# An antibody Fv against a TPM domain-containing protein

## The starting complex

The starting design is an antibody Fv whose heavy chain (HC) and light chain (LC) lie across a largely helical, acid-rich face of a TPM domain-containing protein from Gammaproteobacteria.

Target: MANRYLCNLFTTRWSLTRHFGTKVLRAIELAVRDSEQQHSGELRFAIEASLDFPALLRGTTARDRAIEAFSQLRTWDTEANNGVLIYLLLSEHDIEIVADRGYTGKVTHAEWQDVCRHMKDQYSAGHFEAGSLEGIELVTQLIRRHFPRSSDDVNELPDKPVIL

Starting design: VH: QVQLVQSGAEVKKPGSSVKVSCKASGYTFNLYYIHWVRQAPGQGLEWIGYIFPGEGITEYNQNFKDKATITADESTNTAYMELSSLRSEDTAFYFCARSVLSLRYWGQGTTVTVSS VL: DIQLTQSPSSLSASVGDRVTMSCKSSQSVLKPIIKKNYFAWYQQKPGKAPKLLIYWASNLQSGVPSRFSGSGSGTDFTLTISSLQPEDIATYYCHQYLSGSTFGGGTKLEIK

Co-folded model of the target and the binder:
Amino acid sequence: MANRYLCNLFTTRWSLTRHFGTKVLRAIELAVRDSEQQHSGELRFAIEASLDFPALLRGTTARDRAIEAFSQLRTWDTEANNGVLIYLLLSEHDIEIVADRGYTGKVTHAEWQDVCRHMKDQYSAGHFEAGSLEGIELVTQLIRRHFPRSSDDVNELPDKPVIL
Amino acid sequence: QVQLVQSGAEVKKPGSSVKVSCKASGYTFNLYYIHWVRQAPGQGLEWIGYIFPGEGITEYNQNFKDKATITADESTNTAYMELSSLRSEDTAFYFCARSVLSLRYWGQGTTVTVSS
Amino acid sequence: DIQLTQSPSSLSASVGDRVTMSCKSSQSVLKPIIKKNYFAWYQQKPGKAPKLLIYWASNLQSGVPSRFSGSGSGTDFTLTISSLQPEDIATYYCHQYLSGSTFGGGTKLEIK
């Protein structure tokens, strides 16, 4: 994490809109919506350009911020504790997945990390839409494996990606 | 790096069966679909089916439902395709391929020859 | 079942030519909610496994030369090579992955 200070300082909302413009954000929203048709879990997608100055001074990691975002977006608010957040920190090229307690003993940390690595590899190649949609597909398969769709499913958290 | 390495060529008699393996490396095996695709000599590509290894979830081309059986062994990161009641028209190259959506990574292919 | 029909079955062209080939689907391959065409193009050279060129009908796969492009939506799709190179000798397959998986019959491309 060398140069955290500099990369967060020089990453702006303009950097975010360059890679995650309206078309890409709409594609993510539609992919999250499609995911919700396939399982009884909940999926959110959050994007942050950079950490703010107080967070940097406290030594906040991308993982710490992702956990905060999970709470802020009420991703924990499901009956089966099966909410999942995909969190992107553009300044640090970091992707974090925060999964609720319903996945304990069902999906390993290594499996979530492999999804993050897949997305990161695509983003590094400049494929922000493809990386996001493929990440959503991989997470969807993990959710569906353990929380398949039932007729009693109540919708649910918002589908739109959130800009933090 | 992602690799799919298939078992070697097979020569079989009509009526027998064959099991082709596809060993995966460089990624988390249970997260991705493994597809099987055949190509008869001089012909095009024909999709056989796929497996999602974690739950053993499969889907088959209707033409192969009674011919092919796709399985996976998570402990060895290996997918298998078994062809039963072999006939001469089953002579082909057989490929495995990994997908999230499209088929980005392919095995090298396995020749299966069925001759009397 | 979604069927894919490629045309022409074979094609001969000179180095530097603009080459086009088409693929027609019996049903739309546009995924309703995502609004993406679940459609791809592959290149296969003799004795080799296929190589992904184009996904979502028009997105170029990493490492594929920019002379390749895909277009079309719904049922009608085109692969274009803007300036044919000697290494482009291959058979090209279209592929749908919306419902199961289907390949077209292939277009064999040769150099005059």

Numbering is sequential along each chain, and residues without an HC or LC label belong to the target. All structures and binding effects described here come from prediction, not experiment.

HC CDR-H1 rests on Glu111, Asp114, His118 and neighboring leucines, while CDR-H3 meets Glu134 and Glu137. LC CDR-L1 forms salt bridges with Asp34 and Glu129, and LC Trp56 lies against Ala130 and Leu133. Each variant is built on and compared with the reference, the best design up to that point.

## CDR-H3 and the light-chain loops

HC Ser102Glu replaces a CDR-H3 serine that has no consistent target contact. Predicted binding is unchanged, and the serine stays. The glutamate sits near the like-charged Glu134, apparently at little cost.

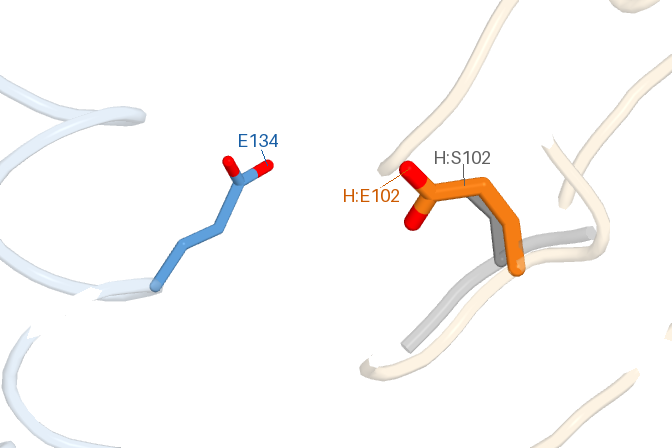
HC Ser102Glu beside Glu134, with the old side chain in gray, the new in orange and target residues in blue. Each close-up shows one of several predicted models, with close polar atoms joined by dashes; the text follows the consensus of the predictions, so the two can differ.

LC Ile33Gln alters a CDR-L1 residue lying against Arg33, Asp34 and Gln37. The calculation shows no preference, so the reference stands. Glutamine retains only the Asp34 contact, suggesting that the others contribute little.

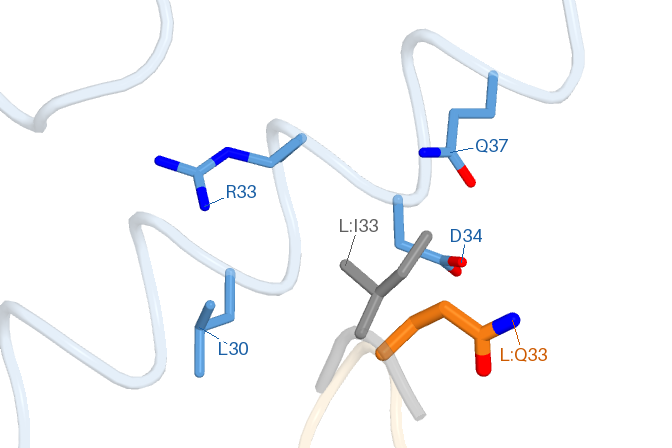
LC Ile33Gln with Leu30, Arg33, Asp34 and Gln37.

HC Arg98Glu, at a residue grazing His118, is paired with LC Lys36Thr, at the lysine bridging to Glu129. The variant is far less likely to bind, by the model, and is dropped. No reliable binding geometry emerges. Removing two positive charges and adding a negative one plausibly suits this acidic face poorly, but the substitutions cannot be separated.

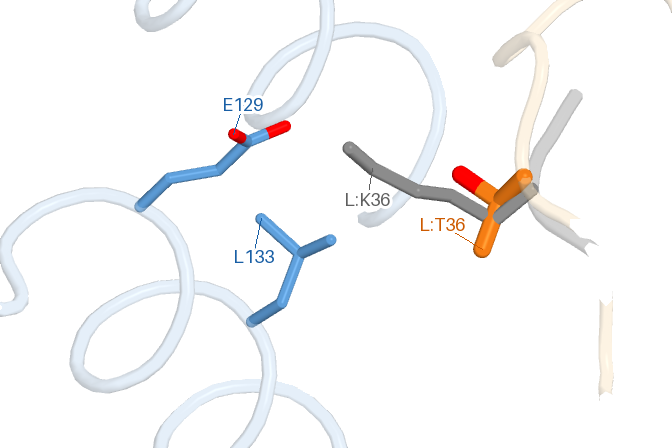
LC Lys36Thr, superposed on the reference pose, with Glu129 and Leu133.

LC Ile33Gln returns alongside LC Lys35Glu, which changes a CDR-L1 lysine with no regular partner. Predicted binding is improved, and both substitutions enter the reference. The glutamate forms a salt bridge with Arg26 and rests on Leu30. Since LC Ile33Gln alone was neutral, the gain probably comes from placing an acid opposite this arginine.

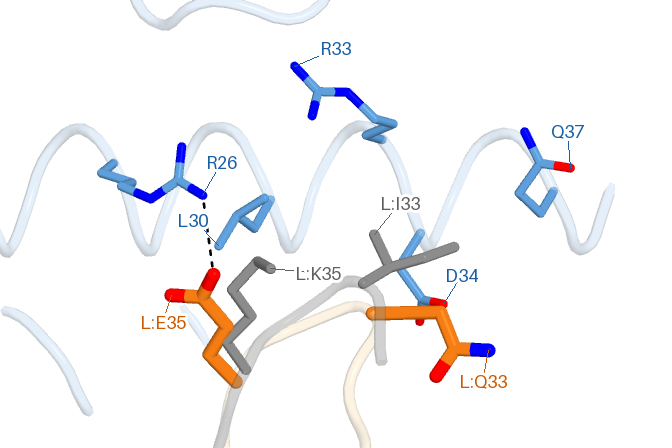
LC Ile33Gln and LC Lys35Glu with Arg26, Leu30, Arg33, Asp34 and Gln37.

The next variant combines LC Ile34Leu, against Asp34, with LC Tyr55Arg, a framework position against Ala130. It is expected to bind about as well as the reference and is not retained. Leucine preserves the Asp34 contact, while arginine hydrogen-bonds to Gln122 and pairs with Glu134. These polar contacts may merely compensate for the lost aromatic packing.

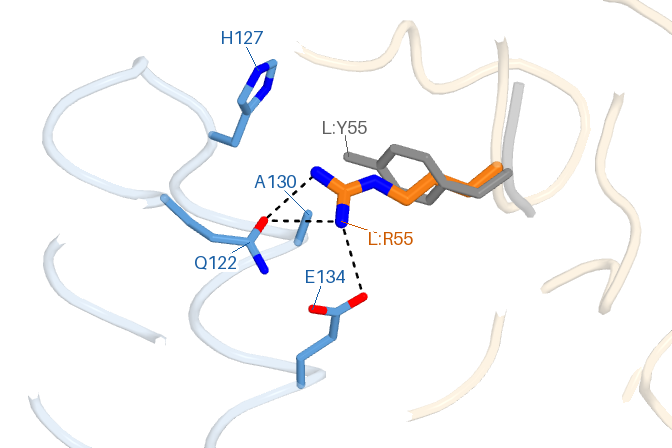
LC Tyr55Arg with Gln122, His127, Ala130 and Glu134.

HC Asn30Thr, at a CDR-H1 residue brushing Glu111 and Arg145, accompanies LC Lys36Gln, at the Glu129 salt bridge. The pair is computed to be neutral and is set aside. Threonine hydrogen-bonds to Glu111, and glutamine hydrogen-bonds to Glu129 while touching Leu133. A positive charge at LC position 36 thus seems dispensable, at least in this combination.

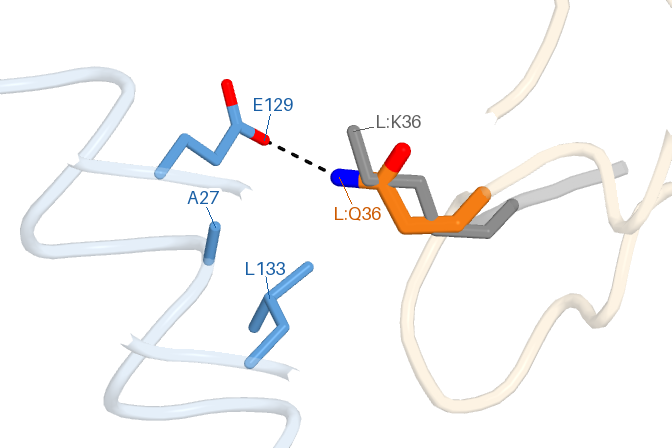
LC Lys36Gln with Ala27, Glu129 and Leu133.

## Around the helix from Glu129 to Arg145

HC Glu55Asp shortens a CDR-H2 side chain that, in the current reference, lies against Arg145 and forms a salt bridge with it. The substitution is computed to be favorable and is carried forward. Aspartate has no persistent target contact, so the contacts do not explain the gain.

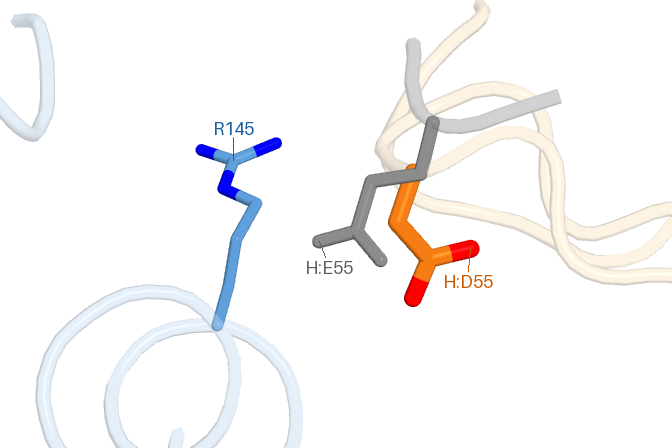
HC Glu55Asp with Arg145.

HC Tyr33Phe and HC Leu101Asn alter residues that now make only glancing contacts, the first with Gln141 and Arg144, the second with Glu134. The calculation neither favors nor disfavors them, and neither is kept. Both replacements remain marginal, near Gln141 and Glu134 respectively, so there was probably little to lose.

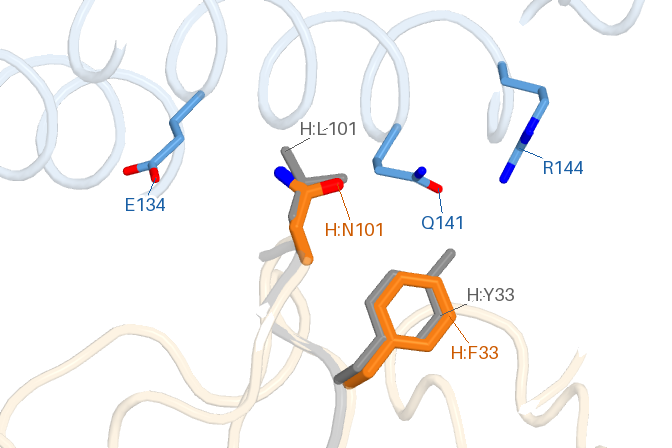
HC Tyr33Phe and HC Leu101Asn with Glu134, Gln141 and Arg144.

HC Leu101Ser changes the same leucine, together with LC Asn59Tyr, at a CDR-L2 residue just reaching Glu129. Predicted binding is essentially the same, leaving the reference in place. Serine loses touch with the target, whereas tyrosine lies against Glu129 and hydrogen-bonds to it. Any benefit may be offset elsewhere, as LC Ser62 loses its bond to His127 and LC Ile34 leaves Leu30.

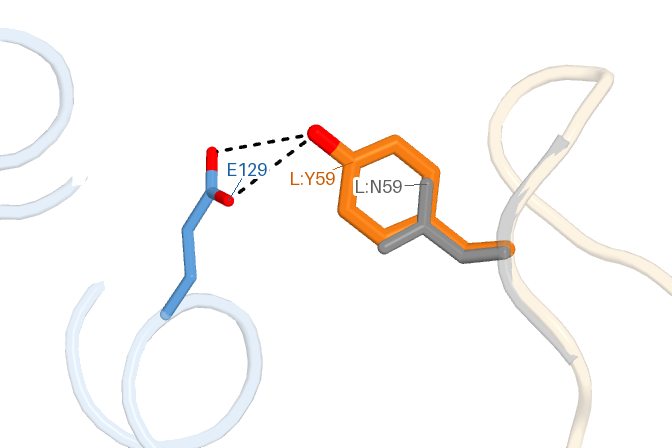
LC Asn59Tyr with Glu129.

HC Asn30Thr, where the asparagine now hydrogen-bonds to Glu111, is combined with HC Leu101Phe, at the edge of Glu134. This variant is expected to be a stronger binder and becomes the reference. Threonine maintains the hydrogen bond, phenylalanine spreads across Glu134 and Glu137, and HC Tyr32 gains packing against His118. The ring may help by covering the glutamates' aliphatic portions, although neither substitution is tested alone.

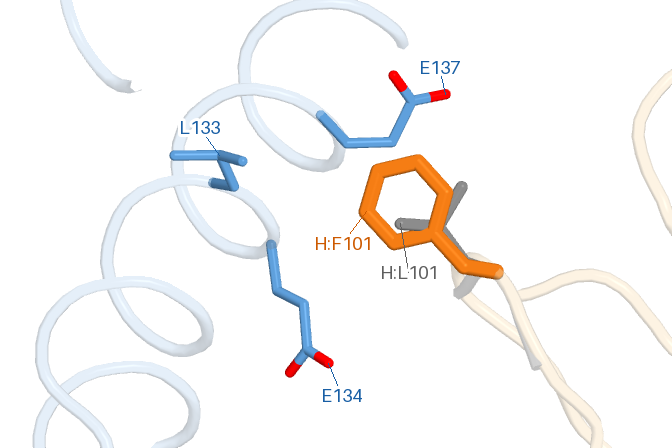
HC Leu101Phe with Leu133, Glu134 and Glu137.

## CDR-H1 and its neighbors

HC Thr28Asn and HC Tyr32Asp fall within one network. The threonine touches Glu111 and hydrogen-bonds to Asp114 through both side chain and backbone, while the tyrosine bonds to Asp114 and His118 and rests on His118 and Leu138. The pair is strongly disfavored by the calculation and is discarded. Asparagine keeps a bond to Asp114, but aspartate scarcely reaches Leu138, and the loop's contacts with Glu111 disappear. Losing the ring and introducing an acid near Asp114 could both contribute.

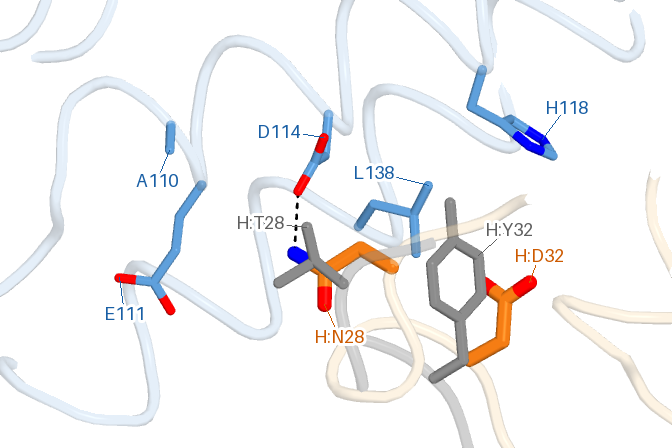
HC Thr28Asn and HC Tyr32Asp with Ala110, Glu111, Asp114, His118 and Leu138.

HC Tyr32Arg replaces that same tyrosine, while HC Phe101Gln replaces the ring over Glu134 and Glu137. Predicted binding is reduced, so the reference is retained. Arginine pairs with Asp114 and touches Leu138 but misses His118. Glutamine finds no stable partner, and HC Thr30 loses Glu111. A complementary charge apparently cannot make up for the two missing rings.

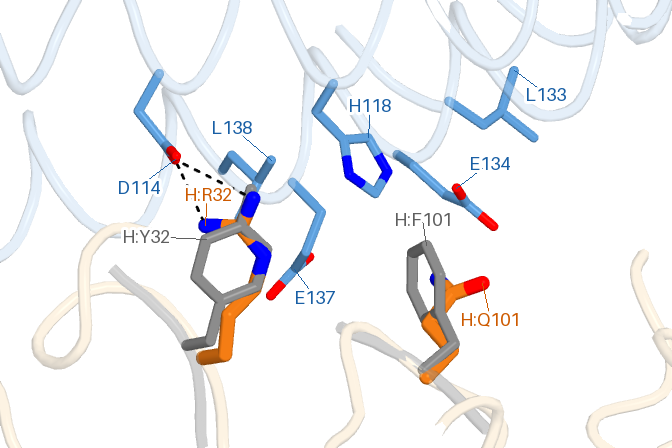
HC Tyr32Arg and HC Phe101Gln with Asp114, His118, Leu133, Glu134, Glu137 and Leu138.

HC Leu31Phe enlarges a residue seated among Glu111, Asp114 and Leu142, and HC Tyr33Phe removes the hydroxyl from a ring now against Gln141. The combination is computed to be highly unfavorable and is not adopted. HC Phe31 exchanges Asp114 for Val115, HC Phe33 only skims Gln141, and HC Thr28, HC Thr30 and HC Tyr32 each lose a hydrogen bond. Because HC Tyr33Phe was tolerated in an earlier pairing, the likelier cause is extra bulk at HC position 31 displacing the loop.

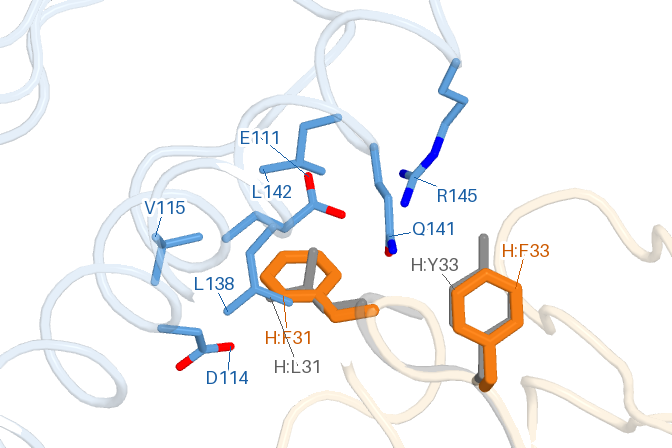
HC Leu31Phe and HC Tyr33Phe with Glu111, Asp114, Val115, Leu138, Gln141, Leu142 and Arg145.

HC Phe52Leu, against Gln141 in CDR-H2, is paired with HC Phe101Val, over Glu134 and Glu137. By the model, the variant is about equally likely to bind, and the reference stays. Leucine still meets Gln141, but valine makes only slight contact with Glu134. A salt bridge appearing between HC Asp55 and Arg145 may compensate, and neither ring seems indispensable.

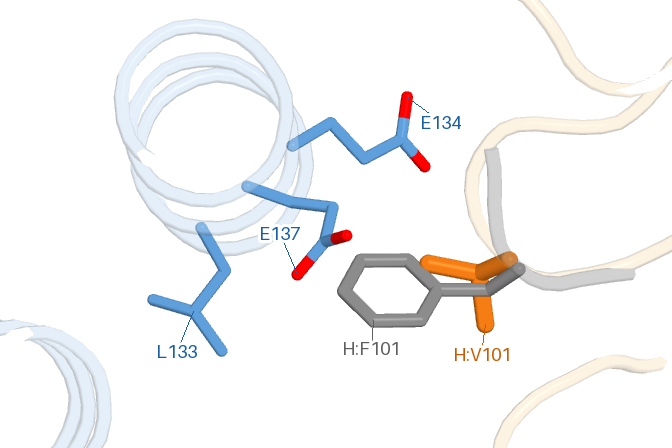
HC Phe101Val with Leu133, Glu134 and Glu137.

## The interface as a whole

The best design carries HC Asn30Thr, HC Glu55Asp, HC Leu101Phe, LC Ile33Gln and LC Lys35Glu. Its interface is modelled with confidence, and it is expected to be a much stronger binder than the starting design.

Final design: VH: QVQLVQSGAEVKKPGSSVKVSCKASGYTFTLYYIHWVRQAPGQGLEWIGYIFPGDGITEYNQNFKDKATITADESTNTAYMELSSLRSEDTAFYFCARSVFSLRYWGQGTTVTVSS VL: DIQLTQSPSSLSASVGDRVTMSCKSSQSVLKPQIEKNYFAWYQQKPGKAPKLLIYWASNLQSGVPSRFSGSGSGTDFTLTISSLQPEDIATYYCHQYLSGSTFGGGTKLEIK

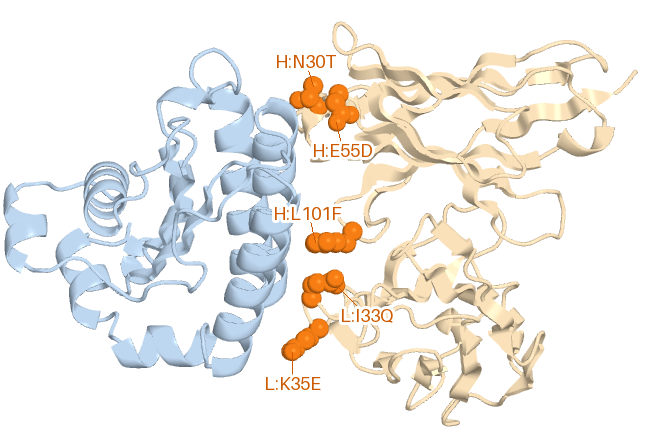
The final complex, with the target in pale blue, the binder in pale orange and side chains that differ from the start as orange spheres.

The predictions favor an intact CDR-H1: small hydrogen-bonding residues at HC Thr28 and HC Thr30 for Asp114 and Glu111, an aliphatic HC Leu31 against Leu142, and the ring and hydroxyl of HC Tyr32 for Asp114, His118 and Leu138. In CDR-H3, HC Val100 and HC Phe101 provide nonpolar cover for Glu134 and Glu137, although the latter position is permissive, and HC Arg104 pairs with Glu134. Aspartate is preferred to glutamate at HC position 55.

On the light chain, the model favors an acid at LC position 35 facing Arg26. It retains LC Lys31 opposite Asp34, a hydrogen-bond donor at LC position 36 for Glu129, and LC Trp56 over Ala130 and Leu133. The changes to avoid, each seen only within a pair, are added bulk at HC position 31, a charged replacement for HC Tyr32, and charge reversal at HC Arg98 together with shortening of LC Lys36.